Substitutions in a minibinder against a Streptococcus pseudoporcinus esterase

Target esterase: MVDTFTNLKTHFFALPYTKKKRRVRVLLPNNSSEKNAVNYPVLYMHDGQNLLFDQESFSGNSWKIIESLQAQVFPDIIVVAIDHADTYRLREYAPFPFEKVIPHAVPKDGGNGQDYAKWVVTELKPFIDLNYRTKKDFEHSFLAGSSMGGLITAYTAAQYPNVFGGLGIFSIAS

Starting binder: MKKKEGKIKVPPRSKPTEERVGIGLLLVELFLNIVFADSDDEEEMERIRREARESLSSEKGVFETTVN

Here is the predicted structure of the unmutated complex.
């Protein structure tokens, strides 16, 4: 009795630092519409295009979040997939000018990483917590990403140390 | 030489709950889905799952791995 079409919600946000729209999708636990009094932990993931479906993924292989959750060996969790900025991805995930760490990939004046992290913490998360049955506290809020997505995850956690109580920081070089 | 590294951090303020450990294991599974997308090295994947479970269940609540 699971309706997979009602489990995935799509939102568009105007980013305050670019004025461009950002797609954010929310994947709800199976049966969450039937469980009115249940609140869930929340996993925010950068690079949302790589998370759900192979066809939209950069490599053609998604992270298989839907398949992994269907195995039902993990707790029910709300997943918030934040699309990256396409051709501006590295700029948006760059909180500092660190040319010596990632040469040729980061603008000299730094990127929009500080604005992006601020938007996630001060606008996106409050919106999610208001509109979905979340456990909004530190210990139930998770943030994850890979490569530059991992870097912005680490930056966000350091800058906002009381918001995300669990981090997934992946370095996948290939 | 390729390096593949996953880090899961759970603050050490208290022992991890079963729920938090399970979410950490979900993140490990996502990591495995990408790292082993073109491989079926089930023995290595199971080793990583086992080590992650042990690490995430400890008082530190941290998982780190490097695949070279």
């Amino acid at each position: 009795m699971v309706d997979t079409f009602t489990n995935l919600k799509t939102h568009f946000f105007a980013l305050p630092y670019t004025k461009k729209k950002r797609r954010v999708r929310v994947l709800l636990p199976n049966n969450s519409s039937e469980k009115n009094a249940v609140n869930y932990p929340v996993l925010y993931m950068h690079d949302g295009q790589n998370l759900l479906f192979d066809q939209e993924s950069f490599s053609g292989n998604s992270w298989k979040i839907i398949e992994s959750l269907q195995a039902q060996v993990f707790p029910d969790i709300i997943v918030v997939a934040i699309d990256h900025a396409d051709t501006y991805r590295l700029r948006e995930y760059a909180p500092f000018p660190f040319e010596k760490v990632i040469p040729h990939a980061v603008p000299k004046d730094g990127g929009n990483g500080q604005d992006y992290a601020k938007w996630v913490v001060t606008e996106l998360k409050p919106f999610i917590d208001l509109n979905y049955r979340t456990k909004k506290d530190f210990e139930h809020s998770f943030l994850a990403g890979s490569s530059m997505g991992g870097l912005i995850t680490a930056y966000t956690a350091a800058q906002y140390p009381n918001v995300f109580g669990g981090l997934g920081i992946f370095s996948i070089a290939s | 030489m390729k390096k593949k590294e996953g880090k899961i951090k759970v603050p050490p303020r208290s022992k991890p709950t079963e729920e938090r450990v399970g979410i950490g294991l979900l993140l490990v599974e996502l990591f495995l889905n990408i790292v082993f997308a073109d491989s079926d090295d089930e023995e290595e994947m199971e080793r990583i799952r086992r080590e992650a479970r042990e690490s995430l269940s400890s008082e530190k609540g941290v998982f780190e791995t490097t695949v070279n």

All structures and effects on binding described here are computed, not measured.

1. Problem: What does N33E do in the binder's helix? Solution: Predicted affinity falls sharply. N33 hydrogen-bonds to target S68 and the W63 backbone and rests against K64, whereas the variant cannot be placed reliably on the target. A longer, charged side chain may fit poorly here.

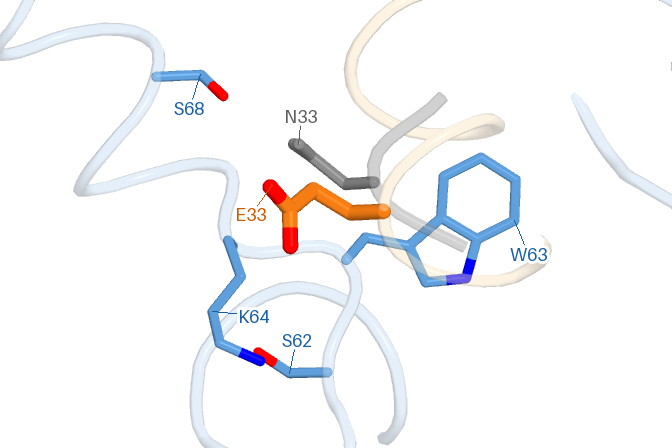
N33E beside target S62, W63, K64 and S68, with the old side chain gray, the new one orange and target residues blue. These views use one predicted model apiece and draw its polar contacts as dashes; the description keeps to bonds found in a majority of the models.

2. Problem: How does the helix respond to E19R/G22V? Solution: The variant is expected to be a much weaker binder, with no dependable bound structure. E19 normally forms a salt bridge with target K135, and G22 grazes target F74 and P75. Charge reversal or crowding by valine could each be responsible.

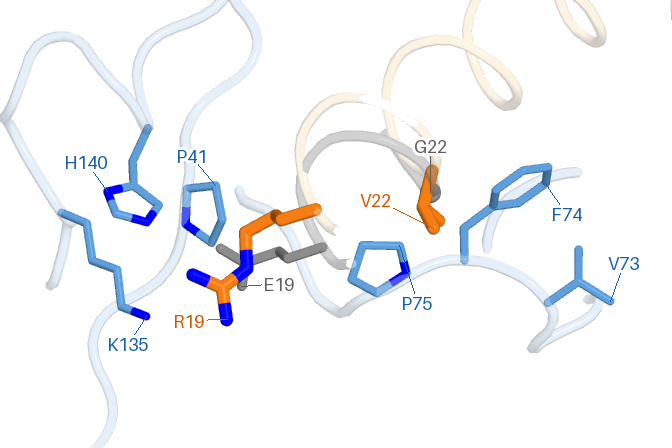
E19R/G22V with target P41, V73, F74, P75, K135 and H140.

3. Problem: What follows from L25A, also in the helix? Solution: It is computed to be strongly unfavorable. Leucine lies against target F74, which alanine scarcely reaches. The binder shifts and loses its backbone hydrogen bonds to target L167, I169 and S171, suggesting that leucine helps hold the whole arrangement in place.

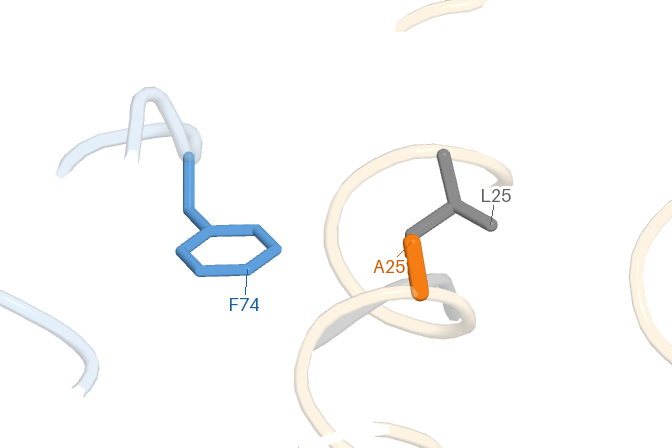
L25A beside target F74.

4. Problem: How does K2W/R20K, in the N-terminal loop and helix, compare? Solution: It ranks lower. Residue 2 leaves target S174 for L151 and A154. K20 keeps arginine's bond to the target G165 backbone but swaps the E139 backbone bond for a salt bridge. The binder moves and its strand pairing is lost, though neither substitution can be blamed alone.

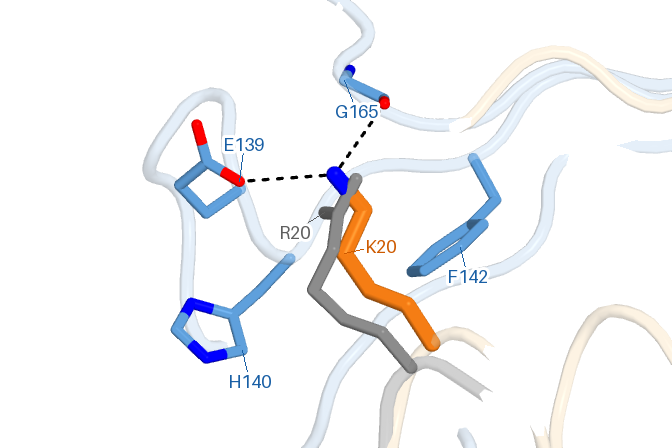
R20K with target E139, H140, F142 and G165.

5. Problem: What happens with K7Y in the binder's strand? Solution: Predicted affinity rises, making this the best design so far. Tyrosine keeps the backbone hydrogen bond to target I169 and adds side-chain contact with it. An aromatic ring plausibly covers this nonpolar residue better than lysine, although binder R20 loses its bonds to the target backbone.

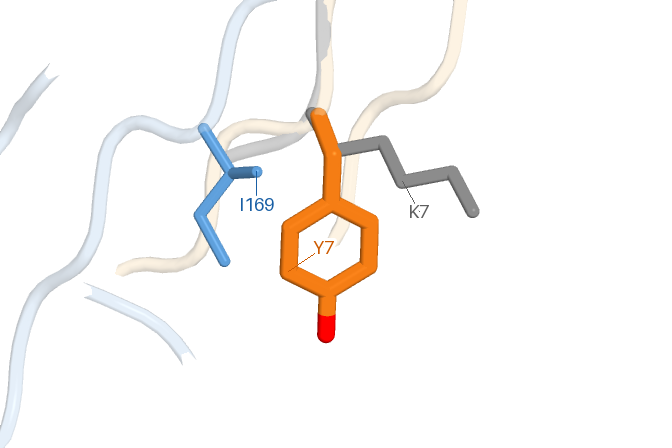
K7Y beside target I169.

6. Problem: With Y7 in place, what does K9L do along the same strand? Solution: The variant is predicted to bind better and is carried forward. Like lysine, leucine pairs with the backbone of target L167 and touches its side chain, so the gain may come from removing a charge from nonpolar surroundings. Binder R20 recovers its hydrogen bonds, while Y7 loses its side-chain contact with target I169.

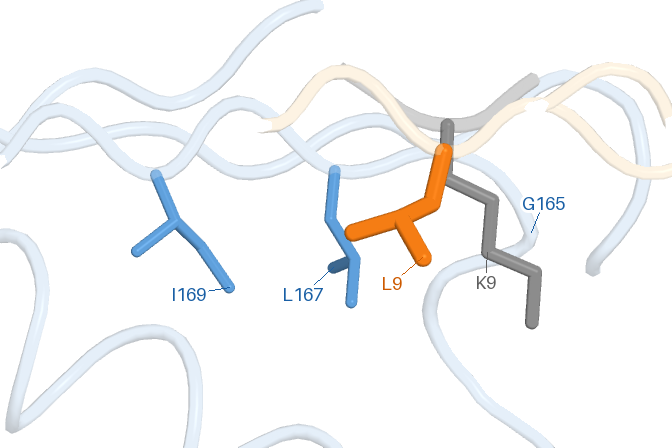
K9L with target G165, L167 and I169.

7. Problem: Does K3R in the N-terminal loop matter? Solution: Predicted affinity is essentially unchanged, and K3 stays. Both side chains are positive, and both only skim the target around S171 and A173.

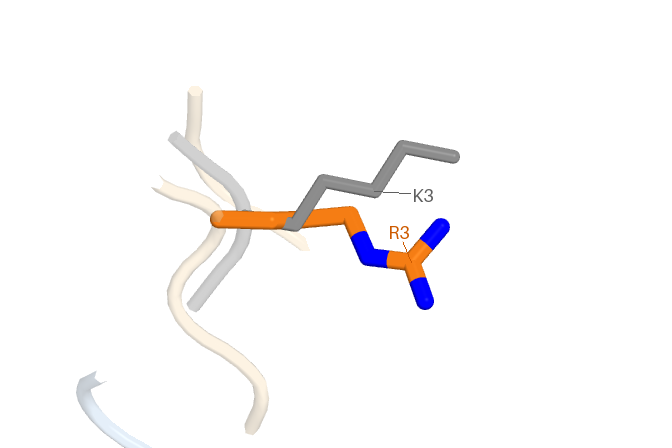
K3R, with no target residue close enough to be drawn.

8. Problem: What comes of K2Q/F31W, in that loop and the helix? Solution: This variant is expected to be a weaker binder. Residue 2 loses contact with target S174. F31 touches both target F170 and I172, but tryptophan keeps only F170. The larger ring may fit awkwardly, though the two effects cannot be separated.

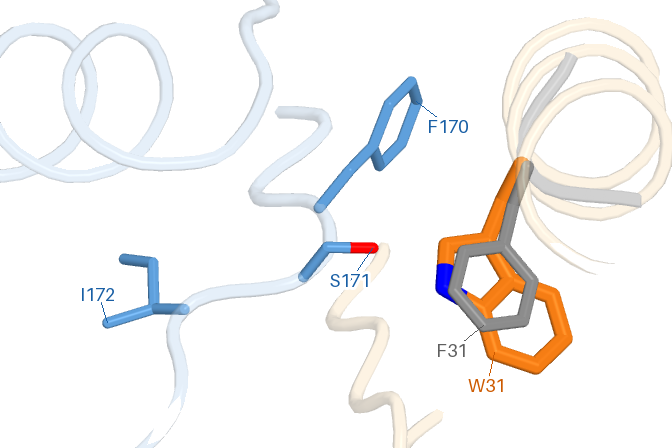
F31W with target F170, S171 and I172.

9. Problem: How does S14A fare in the loop between strand and helix? Solution: It ranks below the best design so far. Serine has no consistent target contact, and alanine only brushes target E139 and G165. Binder R20 no longer rests against E139, but the contacts offer no clear explanation.

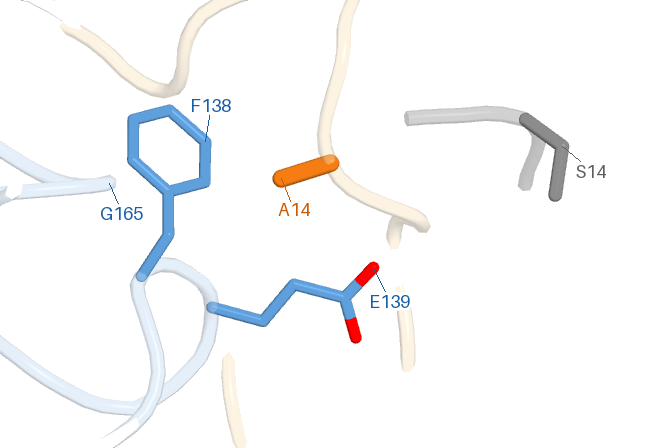
S14A with target F138, E139 and G165, the old binder overlaid on the new pose.

10. Problem: What is the effect of P11A/P12L at the strand's end? Solution: The pair is computed to be favorable and joins the best design so far. P11 hardly meets the target and P12 has no stable contact. Now A11 forms a backbone hydrogen bond with target L167, and L12 lies against target F142. The pairing slides by two residues, so binder E5, Y7 and L9 face target A173, S171 and I169. Proline lacks a backbone NH, so removing it plausibly lets the strand pair further, though neither substitution is tested alone.

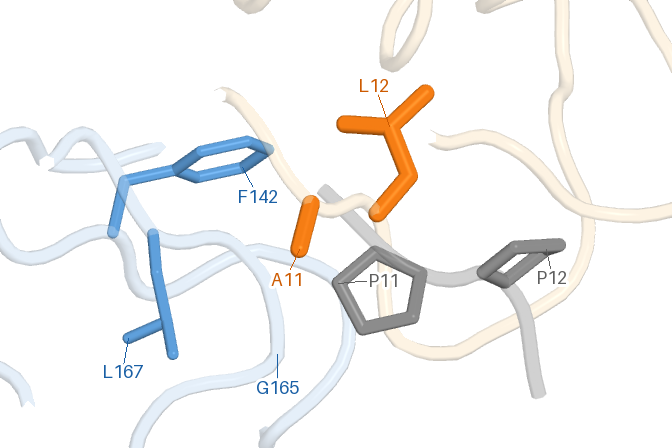
P11A/P12L with target F142, G165 and L167, the old binder overlaid on the new pose.

11. Problem: What does N33G/I34Q do near the helix's end? Solution: The rank holds about steady, and the pair is not kept. Glycine gives up the bonds to target W63 and S68. Glutamine retains isoleucine's contacts with target W63 and I172 and adds bonds to the N61 and S62 backbones, which may compensate. This hints that N33E suffers from more than losing asparagine.

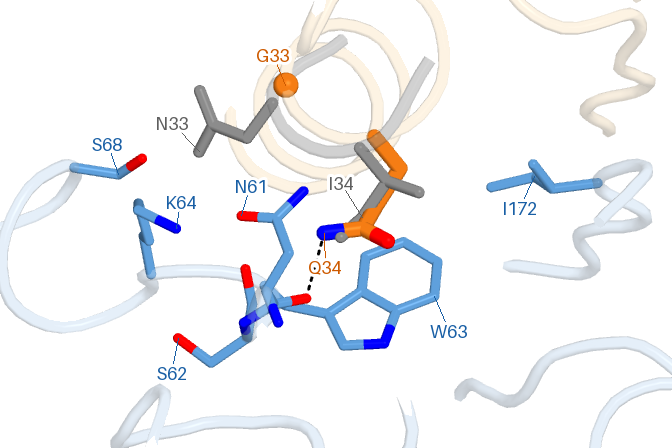
N33G/I34Q with target N61, S62, W63, K64, S68 and I172.

12. Problem: How does the strand take I8A? Solution: The variant is predicted to bind about equally well, and I8 stays. Alanine still touches target F170, and binder F31 now reaches it too, perhaps making up for the lost bulk.

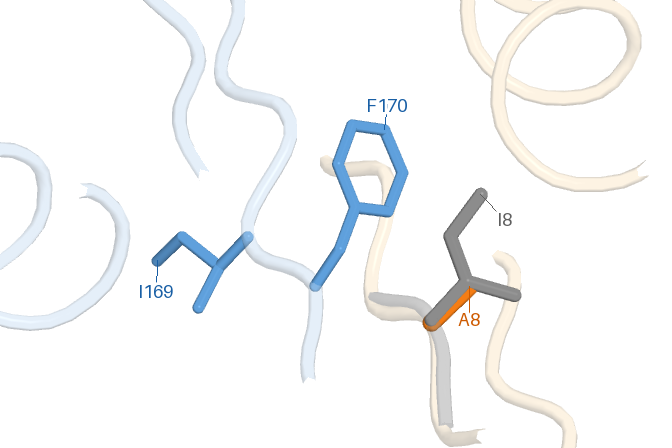
I8A with target I169 and F170.

13. Problem: What about F31Y in the helix? Solution: It is computed to be neutral and is set aside. Either ring rests against target I172, and the hydroxyl gains no evident partner.

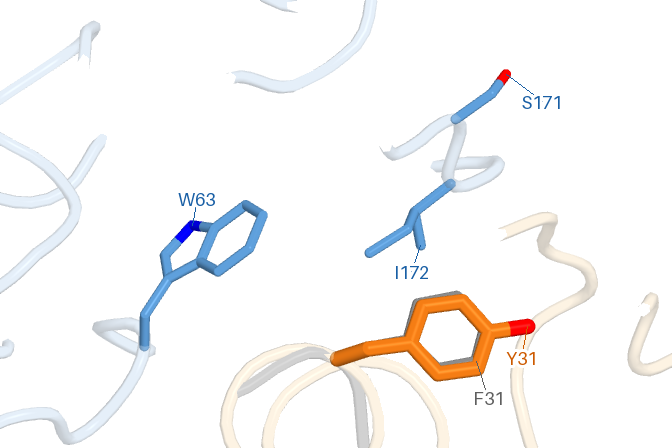
F31Y with target W63, S171 and I172.

14. Problem: Where does E29N, in the same helix, rank? Solution: It ranks about level, so E29 remains. Asparagine keeps the contact with target F74 and adds a hydrogen bond to S68, which may be worth little more than bonding to water.

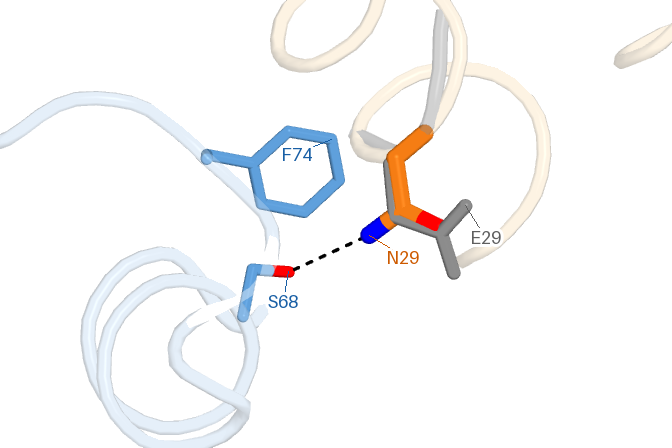
E29N with target S68 and F74.

15. Problem: What results from L26F/A37E, in the helix and the following loop? Solution: Predicted affinity hardly moves, and neither is adopted. Phenylalanine extends leucine's contacts with target I65, L69 and F74 to L43, S68 and I77, while residue 37 still only grazes target N61. Binder N33 loses its hold on target W63 and K64, possibly cancelling any gain.

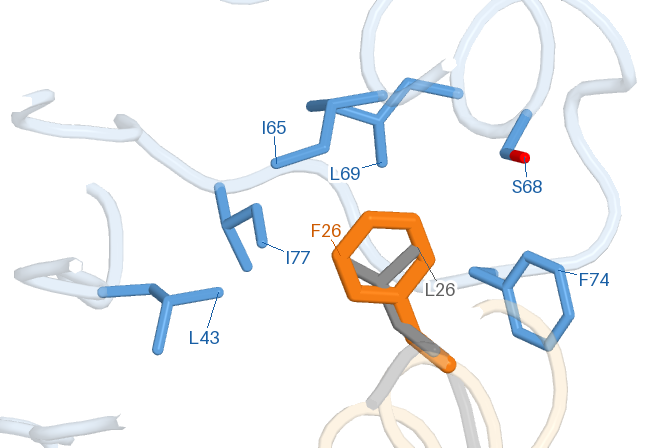
L26F with target L43, I65, S68, L69, F74 and I77.

16. Problem: What does I34E do in the helix? Solution: Expected binding strength is much the same, and I34 stays. Glutamate still contacts target W63 and I172, probably through its nonpolar stem, as glutamine does.

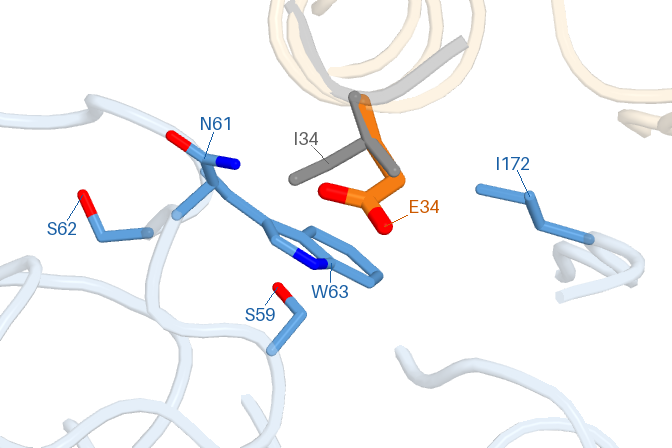
I34E with target S59, N61, S62, W63 and I172.

The best design overall, K7Y/K9L/P11A/P12L, ranks far above the start and has a confidently predicted interface: MKKKEGYILVALRSKPTEERVGIGLLLVELFLNIVFADSDDEEEMERIRREARESLSSEKGVFETTVN

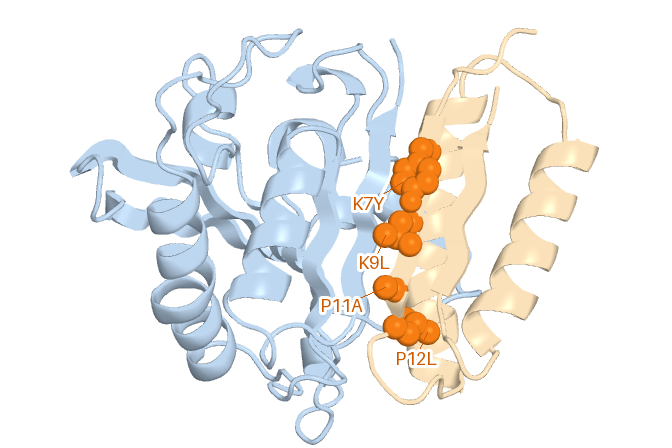
The final complex, with the target pale blue, the binder pale orange and side chains that differ from the start as orange spheres.

The predictions favor a binder strand that pairs with the target backbone from G165 to A173. Tyrosine at binder position 7 and leucine at 9 are preferred to lysine, and alanine and leucine at 11 and 12 are preferred to the proline pair, with L12 covering target F142.

They also favor keeping the helix's nonpolar face, where binder I23, L26, L27, L30 and F31 cover a target surface including L43, M45, W63, I65, F74, F170 and I172. Polar support comes from binder E19 with target K135, and from binder S14 and R20 with target E139. Binder positions 3, 8, 29 and 34 tolerate the alternatives tried, and 31 accepts tyrosine.

The predictions argue against glutamate at 33 and alanine at 14 or 25, even though L25 makes no firm target contact in the final design. E19R/G22V, K2W/R20K and K2Q/F31W are disfavored as pairs, with the individual effects unresolved.